# Sequence changes in a minibinder against COX assembly mitochondrial protein

The target was COX assembly mitochondrial protein from Trichomonascaceae.

Target sequence: MSSTPATAHTNLSSETSSTTATSASSGRKVPAWMLAPYEEKEVRARCQEQADRMCADKFLAFGRCSEKNQLLFSWKCAEQKKAMIDCVAYWGSTEKFEEVQDRYITEKQEKLRKEGRL

Starting binder sequence: DEERLEMYAFQYLALELALRHGLISREEYEERVRRVRRRFRKLPGSDEEKERAARRHLREFFGAFFNN

However plausible, the structures and binding effects described here were all computed rather than measured.

(1) The changes Q11→N and R20→N were made in the starting binder, the first parent sequence, and their predicted outcome for target engagement was a loss. Binder Q11 had rested against target S66, and binder R20 had formed a salt bridge with target D52. The variant could not be placed reliably on the target. Short, neutral asparagine may have lacked the reach for the first contact and the charge for the second.

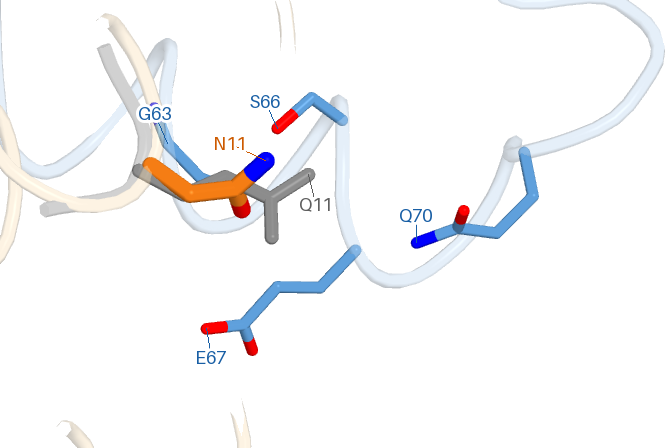
Binder Q11→N laid onto the parent's pose near target G63, S66, E67 and Q70, with the old side chain gray, the new one orange and target residues blue. In every panel, a dashed line is a polar contact in that particular model; the text follows the consensus of the predictions, so the two can differ.

(2) Of the parent sequence and the variant carrying L13→W and R20→G, the better predicted binder was the parent. In binder helix 1, L13 had touched target F59 and R20 had paired with target D52. No dependable complex emerged for the variant. Tryptophan may have crowded F59, while glycine removed the charge and could have loosened the helix.

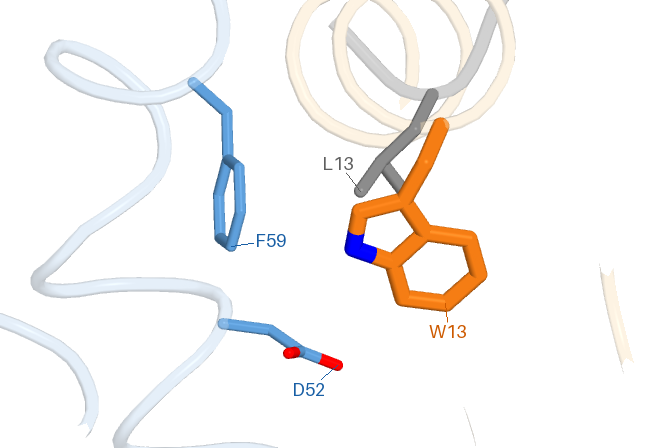
Binder L13→W beside target D52 and F59.

(3) With A14→T and R39→Q installed, the design was predicted to be an inferior binder. Binder A14 had lain against target F59, and R39, in binder helix 2, against target Q70. The new contacts were uncertain, but β-branched threonine is bulkier than alanine and less suited to a helix, and glutamine has less reach than arginine.

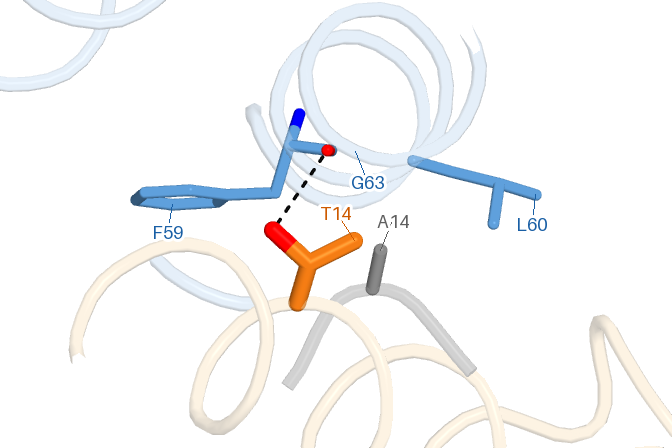
Binder A14→T with target F59, L60 and G63.

(4) Within the binder, the E6→R and H21→D changes decreased predicted affinity. Binder E6 had formed a salt bridge with target K81, and binder H21 had leaned on target R53 and A56. The variant had no well-defined binding mode. Arginine would have faced a like charge, and aspartate offered no ring to cover the surface that histidine had occupied.

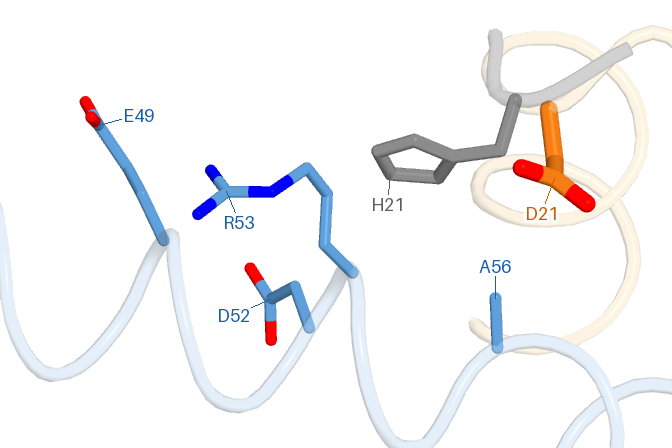
Binder H21→D with target E49, D52, R53 and A56.

(5) After M7→Q and Q11→N, the binder was expected to bind more loosely. In its first helix, M7 had nestled against target Q70 and F73, and Q11 against target S66. The variant's position was unresolved. A polar amide was probably a poorer partner than methionine for the F73 ring, although the shortening at position 11 could also have been responsible.

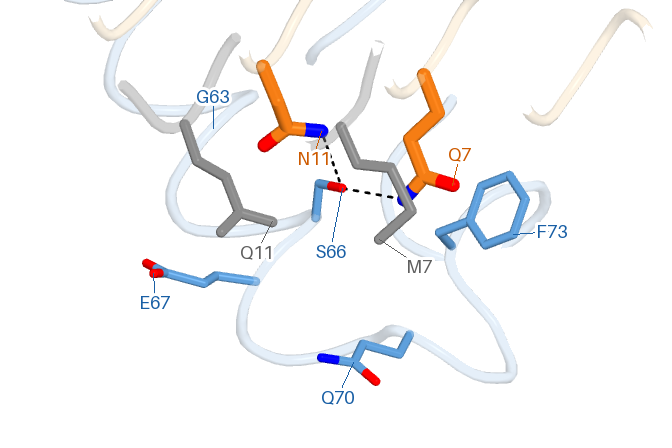
Binder M7→Q and Q11→N with target G63, S66, E67, Q70 and F73.

(6) The predicted outcome of E3→A and F62→R for target engagement was an improvement. In binder helix 3, F62 had contacted target Q48, F59 and V88, whereas R62 formed a salt bridge with target D52. Binder E3 had only grazed target S74, and A3 made no lasting contact. The new charge pair was the likelier source of the gain, which came even though binder L13 lost contact with target F59. Both changes entered the parent sequence.

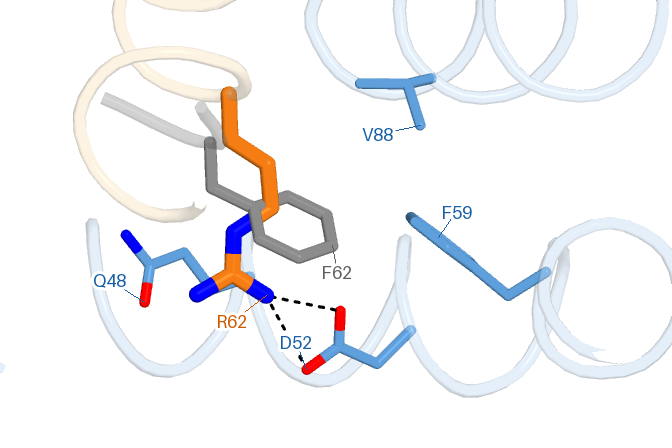
Binder F62→R with target Q48, D52, F59 and V88.

(7) Between the new parent sequence and the variant with Q11→H and R32→T, the parent was by far the better predicted binder. Binder Q11 had lain against target E67, which also formed a salt bridge with binder R32, itself close to the like charge of target R64. The variant gave no reliable complex. Threonine could not keep the salt bridge, and a rigid histidine ring may have fitted poorly in place of flexible glutamine.

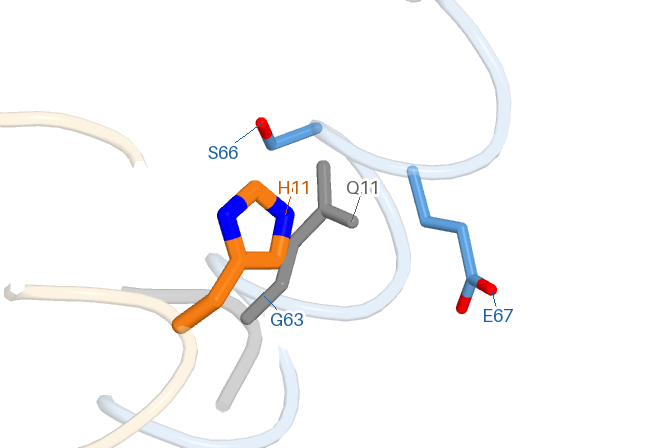
Binder Q11→H with target G63, S66 and E67.

(8) With L58→N and F65→K installed, the design was modelled as a greatly inferior binder. In binder helix 3, F65 had covered target I85, V88 and A89, while L58 had brushed target F59. No settled placement was found for the variant. Lysine probably suited that nonpolar patch badly, and asparagine may have destabilized the binder's own fold.

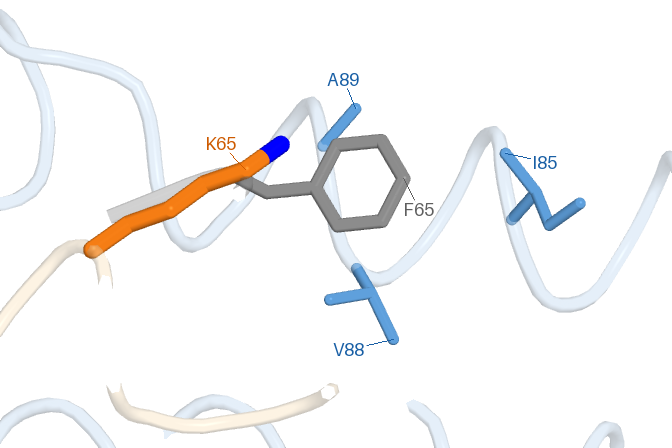
Binder F65→K laid onto the parent's pose near target I85, V88 and A89.

(9) The binder changes Q11→N and L17→Y sharply decreased computed affinity. Binder Q11 had met target E67, and binder L17 had sat against target D52 and F59; the variant's contacts could not be assigned. Tyrosine may have been too large for the leucine site. Q11→N had again accompanied a loss, but never as the only change.

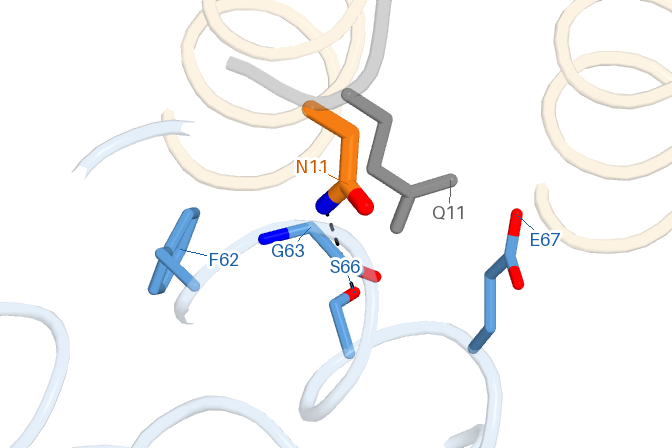
Binder Q11→N with target F62, G63, S66 and E67.

(10) After R4→F and L17→K, the binder was predicted to bind much more loosely. Binder R4 had had no regular partner on the target, whereas L17 had contacted target D52 and F59. The variant lacked a trustworthy bound structure. Although lysine could in principle pair with D52, losing nonpolar contact with F59 seemed the more likely effect.

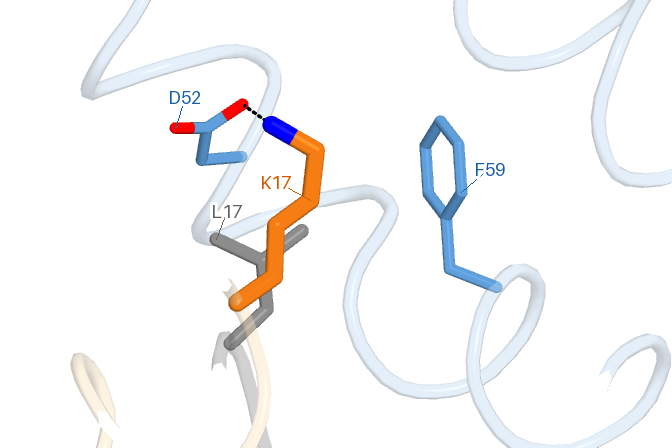
Binder L17→K beside target D52 and F59.

(11) For H21→S and R62→N, the predicted outcome was a large loss of engagement. Binder H21 had rested on target R53 and A56, and binder R62 had paired with target D52. The variant could not be positioned with confidence. Both replacements were small and neutral, so they plausibly withdrew packing and charge pairing from the same stretch of target helix.

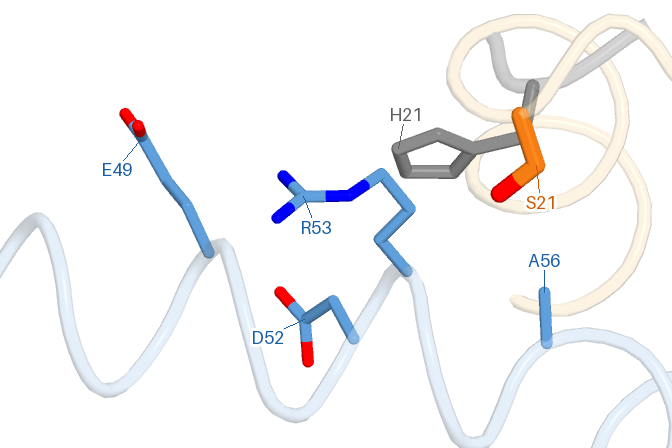
Binder H21→S with target E49, D52, R53 and A56.

(12) Of the parent sequence and the variant with A18→G and E30→D, the better predicted binder was the variant. Binder A18 had pressed against target L60; G18 only skimmed it, and binder A14 gained contact with it. Binder position 30 had no stable target contact before or after. Removing a methyl group may have let helix 1 settle differently around L60, though the contacts did not clearly explain the gain. Both changes were carried forward.

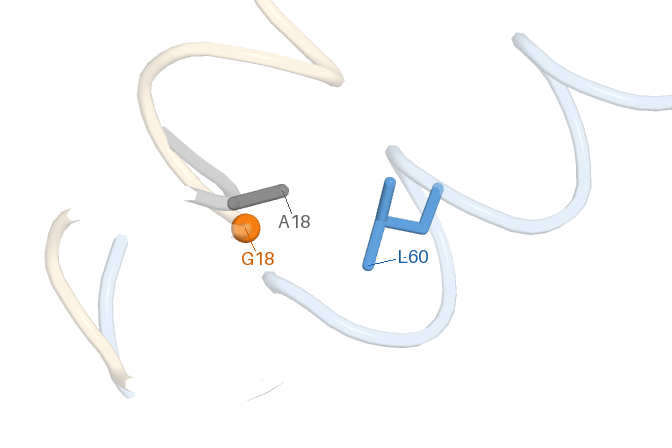
Binder A18→G beside target L60.

(13) With L17→E and H21→D installed, the design was expected to be a far inferior binder. Binder L17 had contacted target D52 and F59, and binder H21 target R53 and A56. No credible arrangement was obtained for the variant. The added carboxylates near D52 probably brought repulsion while removing surface suited to packing.

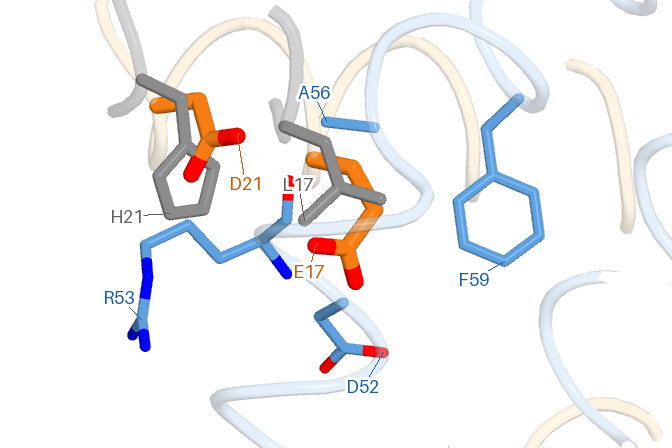
Binder L17→E and H21→D with target D52, R53, A56 and F59.

(14) Within the binder, L23→D and R62→E greatly decreased predicted affinity. From a binder loop, L23 had reached target A56, D57 and L60, while binder R62 had bridged to target D52. The variant's binding mode was undetermined. Each change would have set an acid beside a target aspartate, making repulsion a reasonable inference at either site.

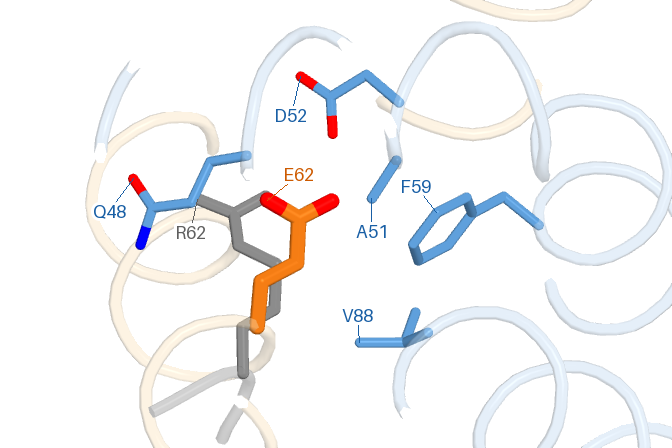
Binder R62→E with target Q48, A51, D52, F59 and V88.

(15) After F10→Y and L15→M, the binder was modelled as binding far more loosely. Binder F10 had fitted against target F59, F62 and M84; Y10 kept the latter two but lost F59. Binder M15 lost leucine's marginal contact with target L60. Elsewhere, binder E6 and R35 gained salt bridges to target K81 and E67, respectively, while binder Q11 left target S66 and binder N67 lost a hydrogen bond to target T94. The added hydroxyl may have been unwelcome in a nonpolar pocket, shifting the interface.

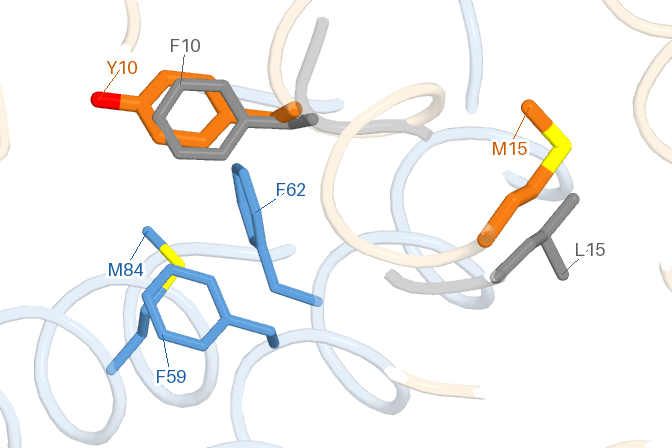
Binder F10→Y and L15→M with target F59, F62 and M84.

(16) The predicted outcome of L17→I and H21→Y was a large improvement in engagement. Binder I17 kept leucine's contacts with target D52 and F59 and added A56. Whereas binder H21 had touched target R53 and A56, Y21 lay along E49, D52 and R53 and hydrogen-bonded to both the side chain and backbone of E49. Tyrosine seemingly suited this polar surface by combining a broad ring with a far-reaching hydroxyl, though neither change was tested alone. Binder Y8 also gained a hydrogen bond to target Q70, and binder M7 and F66 reached target S66 and V88, respectively. Binder F65 lost contact with target I85, and binder N67 its hydrogen bond to target T94. Both changes joined the parent sequence.

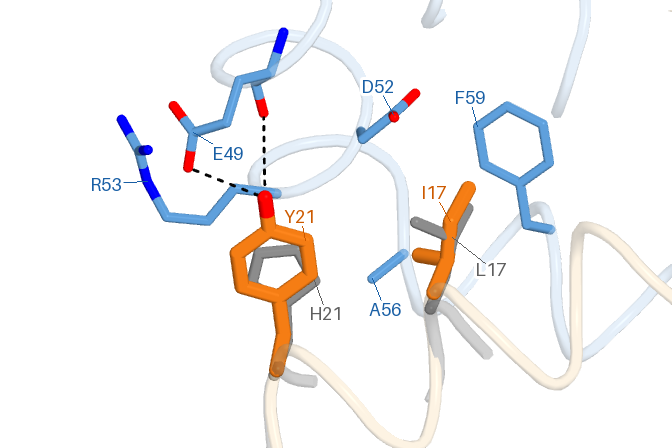
Binder H21→Y and L17→I with target E49, D52, R53, A56 and F59.

(17) Between the parent sequence and the variant with M7→I and Y21→K, the parent was much the better predicted binder. Binder M7 had spanned target S66, Q70 and F73, and binder Y21 had hydrogen-bonded to target E49 while lying on D52 and R53. The variant had no reliable placement. Despite the nearby acids, lysine may have been unable to replace the ring and hydroxyl, and branched isoleucine may have lacked methionine's reach.

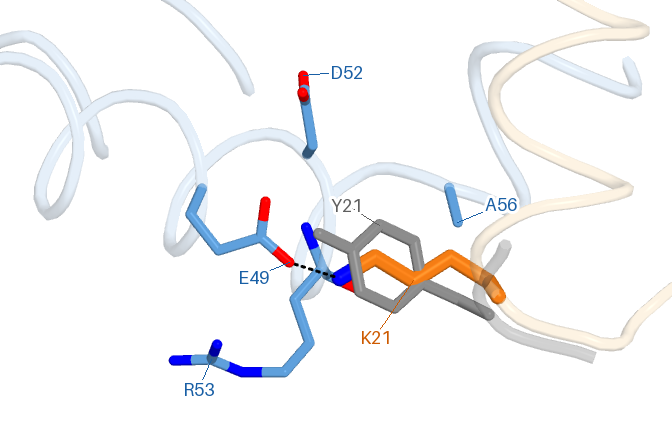
Binder Y21→K with target E49, D52, R53 and A56.

(18) With R32→A and R34→E installed, the design was predicted to be a roughly equivalent binder. Binder A32 gave up arginine's salt bridge with target E67, along with its contact with the like-charged target R64. Binder position 34 had no persistent partner in either form. Binder R39 now paired with E67, and binder Q11 traded a hydrogen bond to the target S66 backbone for contact with G63. The replacement bridge and relieved repulsion may have offset the losses. The parent sequence was retained.

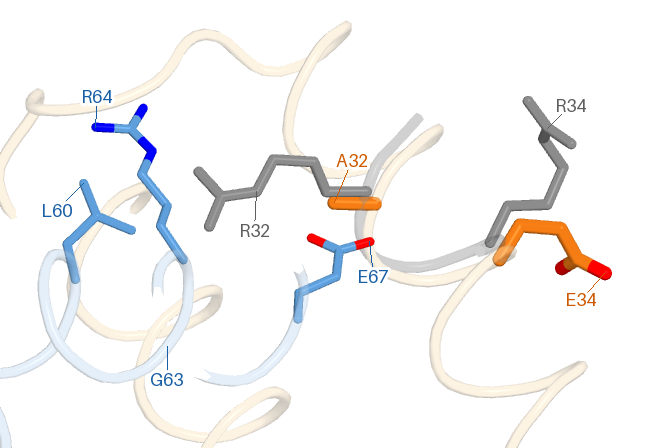
Binder R32→A and R34→E with target L60, G63, R64 and E67.

(19) The binder changes E28→Q and F65→W decreased computed affinity. Binder E28 had formed a salt bridge with target R64, whereas neutral Q28 made no sustained contact. Binder F65 had covered target V88 and A89, and the larger W65 met V88 and G92 instead. Binder R4 gained a hydrogen bond to the target Q70 backbone. Either the lost charge pair or the shifted ring could have explained the decline, and neither change was kept.

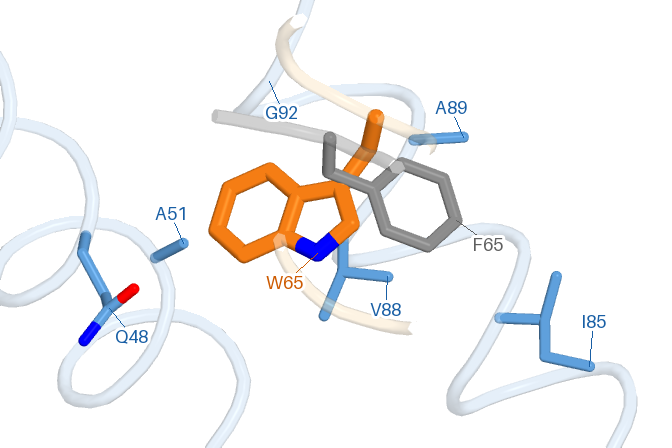
Binder F65→W with target Q48, A51, I85, V88, A89 and G92.

The best design overall was variant 16, which carried E3→A, L17→I, A18→G, H21→Y, E30→D and F62→R and was predicted to bind far better than the starting binder.

Final binder sequence: DEARLEMYAFQYLALEIGLRYGLISREEYDERVRRVRRRFRKLPGSDEEKERAARRHLREFRGAFFNN

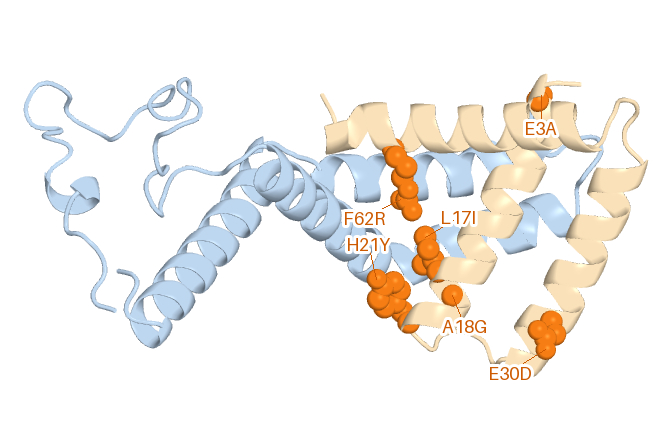
The final complex, with the target pale blue, the binder pale orange and side chains that differed from the start as orange spheres.

The predictions favored nonpolar side chains over the target's hydrophobic surface, although the pairing of changes left each individual preference an inference. In binder helix 1, these were M7 against target F73, F10 against target F62 and M84, and L13, a small A14 and an aliphatic I17 around target F59. Binder L23 and I24 covered target L60, beside which glycine was accepted at binder position 18. The rings of binder F61, F65 and F66 clustered around target V88.

Around this core, the predictions favored matched polar partners: tyrosine at binder position 21 for target E49, arginine at 62 for target D52, glutamine at 11 for target S66 and, less certainly, glutamate at 28 for target R64. Binder positions 3, 30, 32 and 34 tolerated at least some substitutions. The changes they disfavored in the binder were acids facing target D52 or D57, charged residues at nonpolar positions 17, 23 and 65, larger aromatic side chains at 10, 13, 17 and 65, shortening at 11, and removal of the ring at 21.